# Side-chain replacements in a minibinder against a HigA antidote protein

The target is a bacterial addiction module antidote protein of the HigA family.

Target sequence: MALKMHASLAVHPGDWLKTEMVEAHGLKIGDLADHLGVTRQTVSRLLNQRQDLTADMAIRFEKLFGIDADTLMRMQIRHDLAVARGHADELSVKPLAA

Starting binder sequence: GLTEEEARAIMQELELMVEGAVQIFKFMKRKLGDAFPSQEEAGEEVKKRLFPFLKEFFGLTDEEADYFVAEGDKLWRKLAN

The two are predicted to dock like this:
Amino acid sequence: MALKMHASLAVHPGDWLKTEMVEAHGLKIGDLADHLGVTRQTVSRLLNQRQDLTADMAIRFEKLFGIDADTLMRMQIRHDLAVARGHADELSVKPLAA
Amino acid sequence: GLTEEEARAIMQELELMVEGAVQIFKFMKRKLGDAFPSQEEAGEEVKKRLFPFLKEFFGLTDEEADYFVAEGDKLWRKLAN
């Protein structure tokens, strides 16, 4: 039986944070937003992959949960590159003269 | 089954996810002391969340997900110690 894979194998930090924050610690989006000092909409967009993780947001999570902001940003970078590689043919680049 | 390339990609993601979980565990353990779960208890909770995540996100069979959960547990034990 053939394995079904996502188009991108790189996990978005929002998906991982939702698993760790909501499921592991029982935090609701409103509670998380209050603790992070951001709007509920900001948290919801991140955890549902509607918004990318910013460095400021990574620092807020580091302050709240002790996860290195670098670890979160590496997840974001890996995800962004996987998405970009998935549509690489659409990126017009003029080769250097041979 | 999984190609070697697919397995390596999944392992790289698993390593990042476990690294993050360990960082949170160490922080929370320092803050809450004995009120926070032990390394073993926290590791069991991480494995419980990891199994369905791996299946849903990567489309793995139960056997494949079990393999990566075991690899994640090895990393957890190494890093959270």
């Amino acid at each position: 039986m053939a394995l079904k894979m996502h188009a991108s194998l790189a996990v978005h930090p929002g998906d991982w944070l939702k698993t760790e924050m909501v499921e592991a610690h029982g935090l609701k989006i409103g509670d998380l937003a209050d603790h992070l000092g951001v709007t509920r909409q900001t948290v919801s967009r991140l955890l549902n992959q509607r918004q990318d993780l910013t460095a400021d947001m990574a620092i807020r999570f580091e302050k709240l949960f002790g996860i290195d902001a670098d670890t979160l940003m590496r997840m974001q970078i890996r995800h962004d590159l996987a998405v970009a590689r998935g549509h690489a043919d659409e990126l017009s680049v003029k080769p250097l003269a041979a | 089954g999984l190609t070697e390339e697919e397995a390596r990609a999944i392992m790289q993601e698993l390593e990042l996810m476990v690294e993050g979980a360990v960082q949170i565990f160490k922080f929370m353990k320092r803050k809450l002391g004995d009120a926070f779960p032990s390394q073993e208890e926290a590791g069991e909770e991480v494995k419980k969340r990891l199994f369905p995540f791996l299946k849903e996100f990567f489309g793995l069979t139960d056997e494949e997900a079990d393999y990566f959960v075991a690899e994640g547990d090895k990393l957890w034990r190494k890093l959270a110690n």

All structures and binding outcomes here come from computation rather than measurement.

## Helix 1 of the binder

The first design, with methionine in place of Glu13 and glutamate in place of Phe27, ranks far lower than its parent, the starting binder. In the parent, Glu13 forms a salt bridge with target Arg78 and a hydrogen bond to the backbone of target Val11, while Phe27 rests against target Phe65 and Gly66. The new complex cannot be modelled reliably, and neither replacement can be blamed alone.

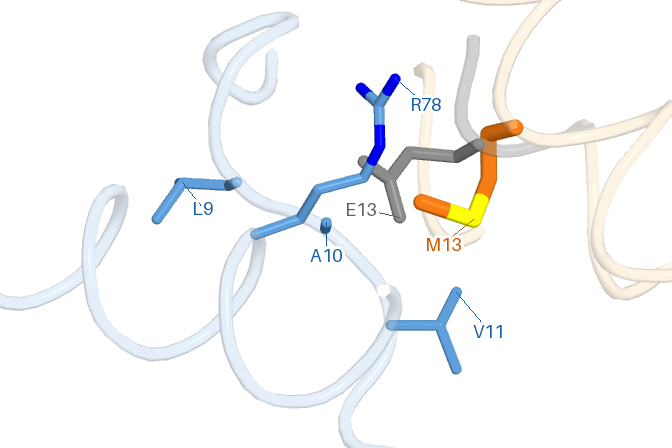
Methionine (orange) in place of binder Glu13 (gray), with target Leu9, Ala10, Val11 and Arg78 in blue. Throughout, dashed lines are the polar contacts of just the one model drawn; the text goes by what most predictions agree on, which may be fewer bonds.

Alanine in place of Gln12 leaves computed binding about level, and the parent is kept. Glutamine hydrogen-bonds to target Arg78, which alanine only grazes, so this bond appears dispensable.

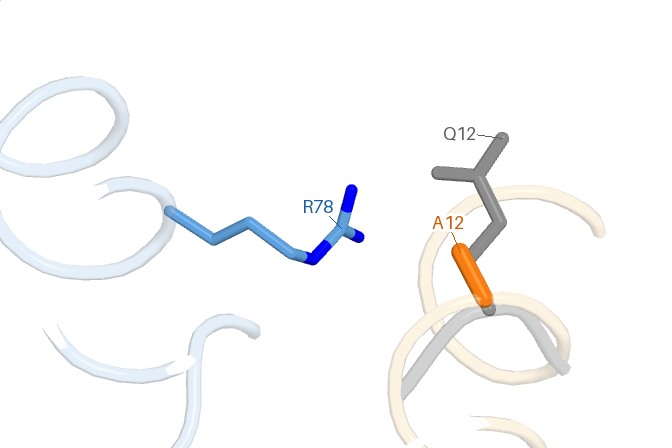
Alanine in place of binder Gln12, beside target Arg78.

With glutamate in place of Ala21, computed binding goes down. Alanine lightly brushes target Trp16 and Glu20, and the new design has no dependable bound structure. A longer, acidic side chain may crowd the tryptophan or repel the target's glutamate.

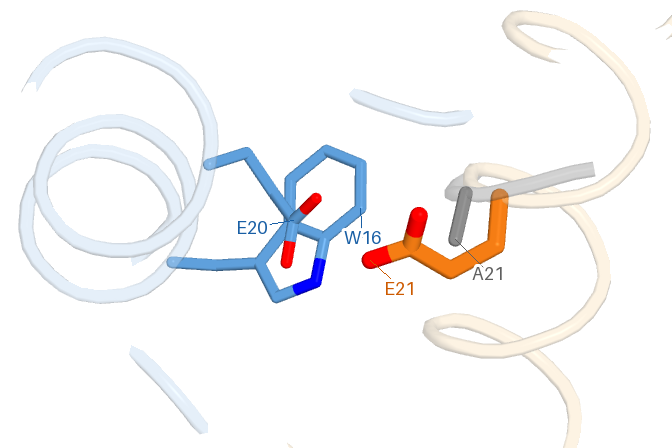
Glutamate in place of binder Ala21, near target Trp16 and Glu20.

Leucine in place of Gly20 is predicted to weaken binding sharply. Glycine sits just within reach of target Trp16, Ile67 and Thr71. No convincing complex emerges with leucine, probably because the helix lies too close to the target here to admit a bulky side chain.

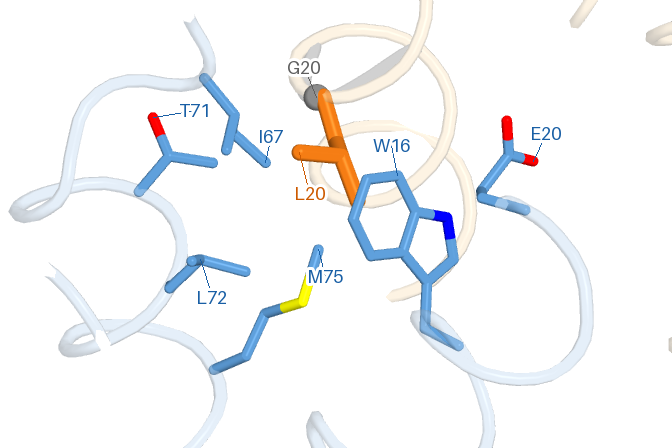
Leucine in place of binder Gly20, overlaid on the parent's pose near target Trp16, Ile67 and Thr71.

A design with tyrosine in place of Phe27 ranks alongside the parent and is not carried forward. Either ring lies against target Phe65 and Gly66, and binder Ile24 gains contact with target Met21. The added hydroxyl seems tolerated but brings no evident benefit.

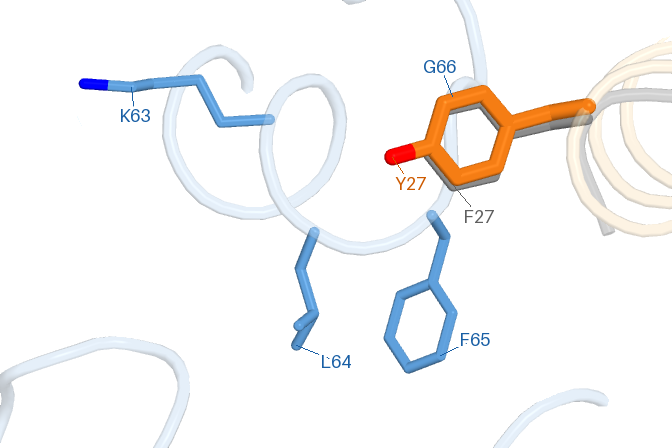
Tyrosine in place of binder Phe27, with target Lys63, Leu64, Phe65 and Gly66.

Valine in place of Leu16 lowers computed binding. Leucine reaches target Arg74 and Met75, whereas the shorter valine meets only Met75. Binder Gln12 also loses its hydrogen bond to target Arg78, and binder Arg49 its contact with target Thr19. Leucine's length probably fills this site better.

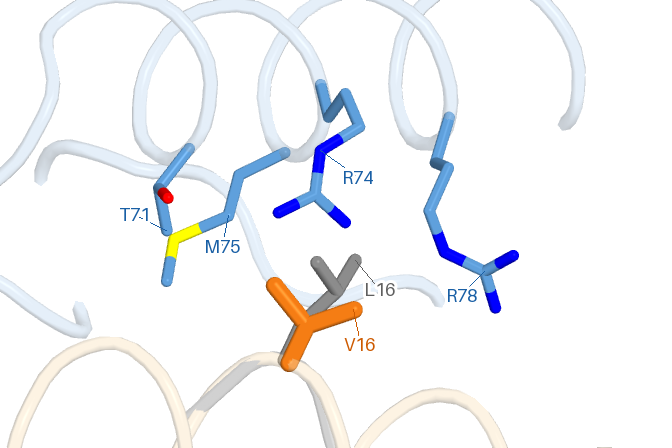
Valine in place of binder Leu16, among target Thr71, Arg74, Met75 and Arg78.

With lysine in place of Glu13, the design ranks far lower. It cannot be placed on the target with confidence, but charge reversal is a likely cause: the salt bridge to target Arg78 would give way to repulsion. Lysine also cannot accept a hydrogen bond from the target backbone.

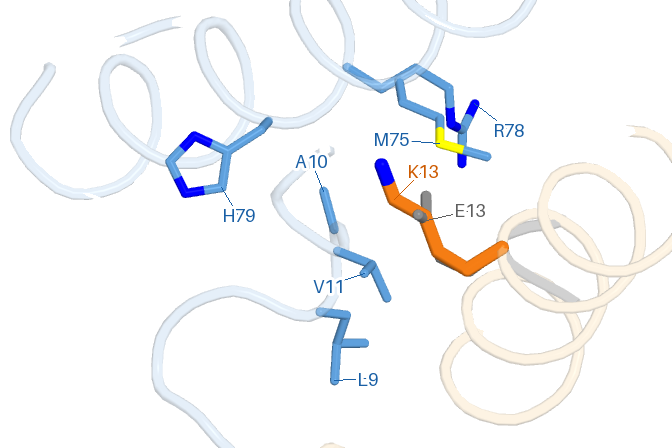
Lysine in place of binder Glu13, overlaid on the parent's pose near target Ala10, Val11 and Arg78.

## Helix 2 and neighbouring positions

Serine in place of Glu56 makes little difference to computed binding, so the starting binder remains the parent. Neither side chain holds a lasting contact with the target.

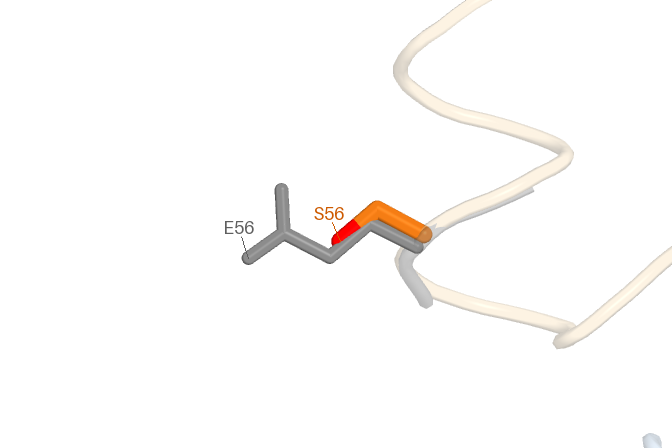
Serine in place of binder Glu56, with no target residue near enough to draw.

Combining valine in place of Ile24 with aspartate in place of Glu56 leaves the ranking essentially unchanged, and neither is kept. Position 24 trades contact with target Trp16 for Met21, and binder Glu13 no longer packs against target Val11. Aspartate, like glutamate, finds no stable partner.

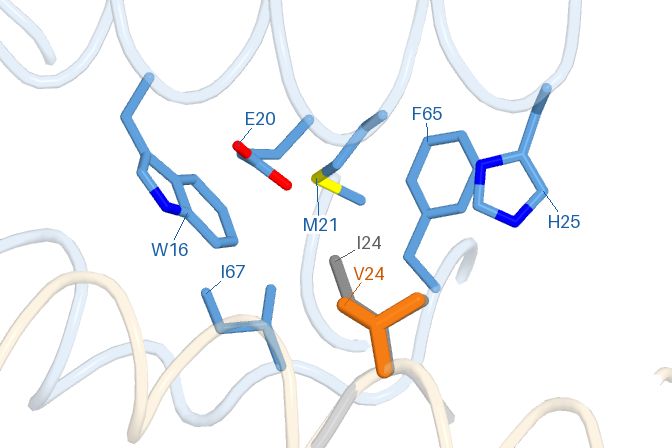
Valine in place of binder Ile24, near target Trp16, Met21, His25, Phe65 and Ile67.

Arginine in place of Glu56, together with phenylalanine in place of Leu60, is predicted to strengthen binding, and this design becomes the parent. Arg56 forms a salt bridge with target Asp15, which glutamate could not do, although binder Glu13 loses its packing against target Val11. Loop position 60 has no persistent target contact before or after. The salt bridge is the plausible explanation, but neither replacement is tested alone.

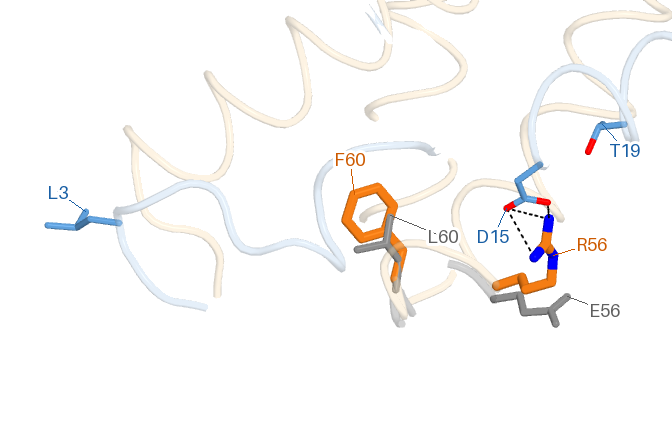
Arginine in place of binder Glu56 and phenylalanine in place of Leu60, with target Leu3, Asp15 and Thr19.

## Charged and polar positions on both helices

With tyrosine in place of Gln12 and valine in place of Arg49, computed binding goes down. Tyrosine stays against target Arg78 without glutamine's hydrogen bond. Valine contacts target Thr19, Glu23 and Ala24 but gives up the salt bridge to Glu20. Binder Glu19 also loses packing against target Thr71, and binder Gln23 a hydrogen bond to target Asp68. Since position 12 tolerates alanine, the lost salt bridge is a reasonable suspect, though tyrosine's bulk could contribute.

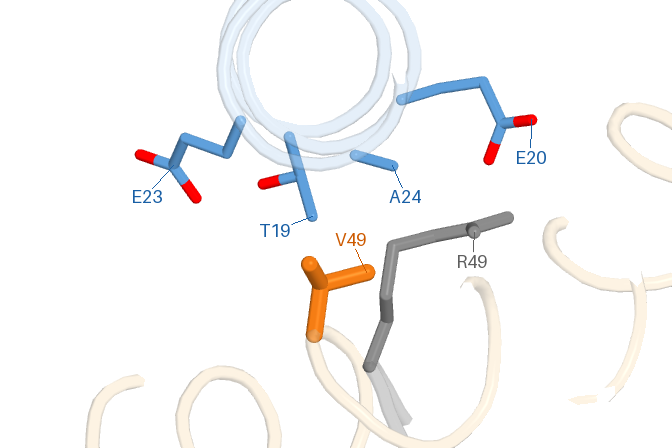
Valine in place of binder Arg49, facing target Thr19, Glu20, Glu23 and Ala24.

Phenylalanine in place of Glu19 sends computed binding steeply down. Glutamate lies against target Thr71, hydrogen-bonds to it and pairs with the charge of target Arg74. The design yields no trustworthy complex, presumably because a nonpolar ring cannot supply these polar bonds.

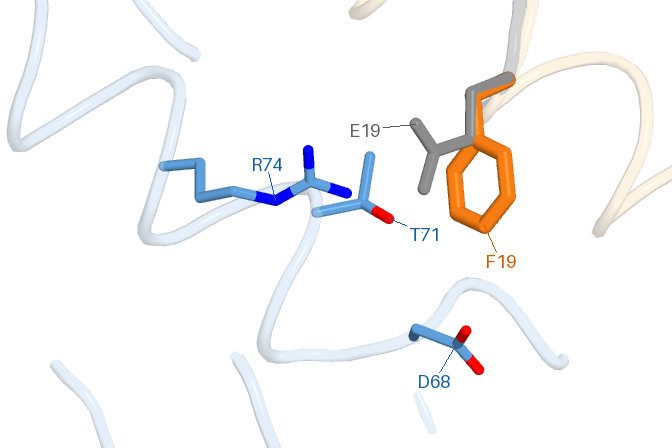
Phenylalanine in place of binder Glu19, overlaid on the parent's pose beside target Asp68, Thr71 and Arg74.

The design carrying leucine in place of Glu13 ranks lower. Leucine touches target Val11 but forms neither the hydrogen bond to its backbone nor the salt bridge to target Arg78, and binder Phe27 loses contact with target Leu64. Hydrophobic contact seems a poor substitute for polar bonding here.

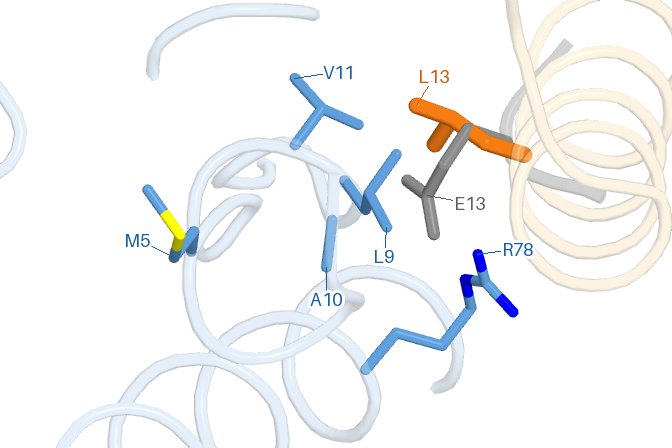
Leucine in place of binder Glu13, near target Leu9, Ala10, Val11 and Arg78.

## The target's N-terminal segment

Tryptophan in place of Glu5 has no appreciable effect on predicted binding and is not retained. Glutamate, early in helix 1, leans on target Leu3, while tryptophan makes no consistent contact. This peripheral interaction appears to matter little.

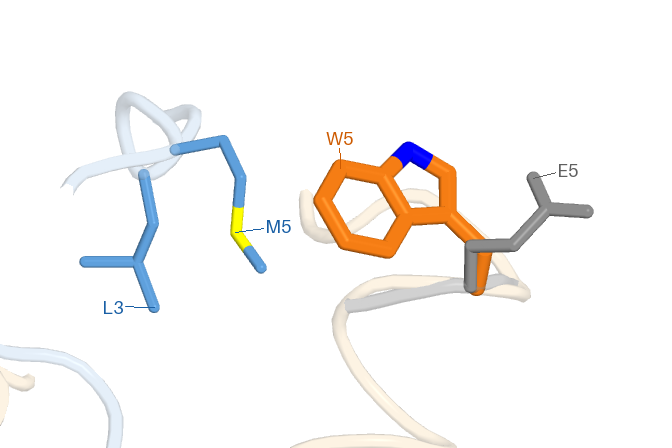
Tryptophan in place of binder Glu5, near target Leu3 and Met5.

With valine in place of Phe57, computed binding goes up, giving a new parent. The ring on helix 2 lies along target Ser8 through Val11, whereas valine makes a backbone hydrogen bond to target His6. Binder Ala9 gains a backbone hydrogen bond to target Arg78, binder Glu13 packs against that arginine, and binder Phe53 reaches target Trp16. The smaller side chain may let the partners settle together differently.

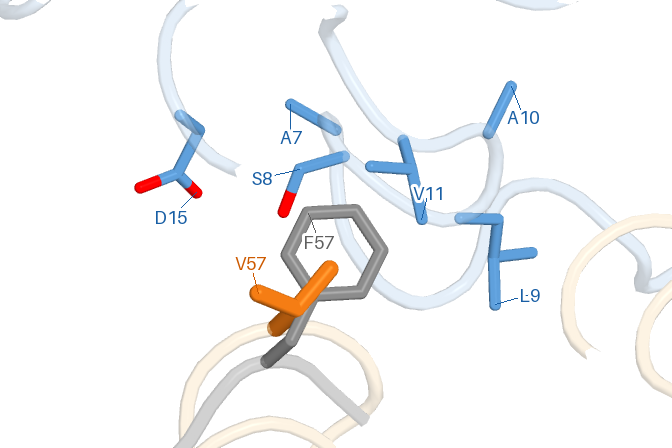
Valine in place of binder Phe57, with target Ala7 through Val11 and Asp15.

## The surface around target Trp16 and Val11

Histidine in place of Ile24 is predicted to strengthen binding and joins the parent. It keeps isoleucine's contacts with target Met21 and Ile67, extends to His25 and Phe65, and hydrogen-bonds to His25 and the Phe65 backbone. Binder Gln23 loses contact with target Ile67. A ring that both packs and hydrogen-bonds seems to suit this partly polar site better than isoleucine or valine.

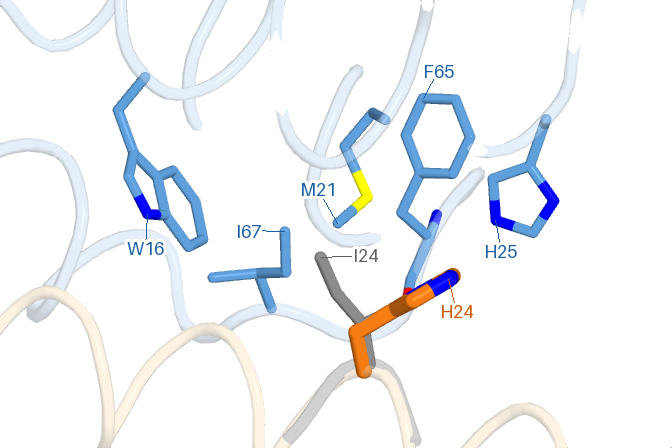
Histidine in place of binder Ile24, among target Trp16, Met21, His25, Phe65 and Ile67.

Tryptophan in place of Phe53 moves the design lower in rank. Phenylalanine fits against target Val11, Asp15, Trp16 and Thr19. Tryptophan hydrogen-bonds to Asp15 but packs only against Val11 and Thr19, and binder Glu13 loses contact with target Ala10. The new bond apparently does not repay the poorer fit.

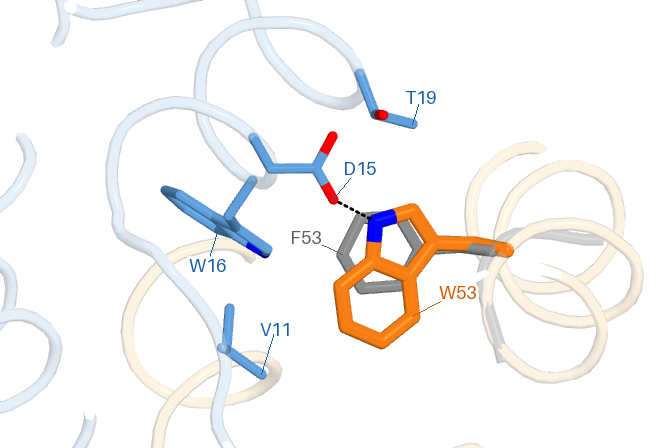
Tryptophan in place of binder Phe53, with target Val11, Asp15, Trp16 and Thr19.

With asparagine in place of Glu13 and lysine in place of Glu44, computed binding holds about steady, and the parent stays. Asparagine gives up target Arg78 but remains against Ala10 and Val11, hydrogen-bonding to the target backbone at Leu9 and Val11. Position 44, on helix 2, has no lasting target contact in either form. Backbone bonding may therefore make up for the salt bridge, although asparagine is not tested alone.

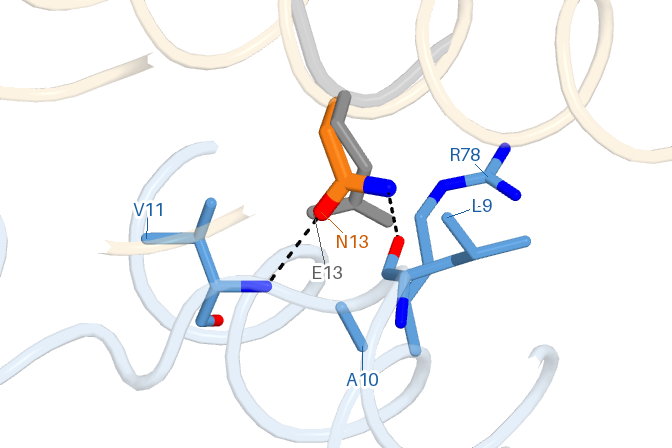
Asparagine in place of binder Glu13, beside target Leu9, Ala10, Val11 and Arg78.

## The whole interface

The best design carries His24, Arg56, Val57 and Phe60. It ranks far higher than the starting binder, and its interface is predicted with confidence.

Final binder sequence: GLTEEEARAIMQELELMVEGAVQHFKFMKRKLGDAFPSQEEAGEEVKKRLFPFLKRVFGFTDEEADYFVAEGDKLWRKLAN

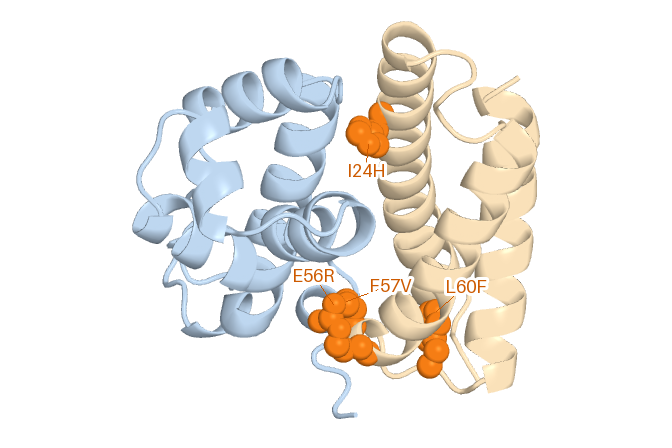
The final complex, with the target pale blue, the binder pale orange and side chains that differ from the start as orange spheres.

On binder helix 1, the predictions favor a residue at 13 that hydrogen-bonds to the target backbone (glutamate, or possibly asparagine), leucine's reach at 16, and glutamate at 19 facing target Thr71 and Arg74. They also favor small residues at 20 and 21 and histidine at 24, and accept phenylalanine or tyrosine at 27. On helix 2, they prefer phenylalanine at 53 and valine at 57. Arginines at 49 and 56, opposite target Glu20 and Asp15, also look favorable, though that evidence comes from paired replacements.

The predictions argue against lysine or leucine at 13, a shorter side chain at 16, a nonpolar ring at 19, bulk at 20, glutamate at 21 and a larger ring at 53.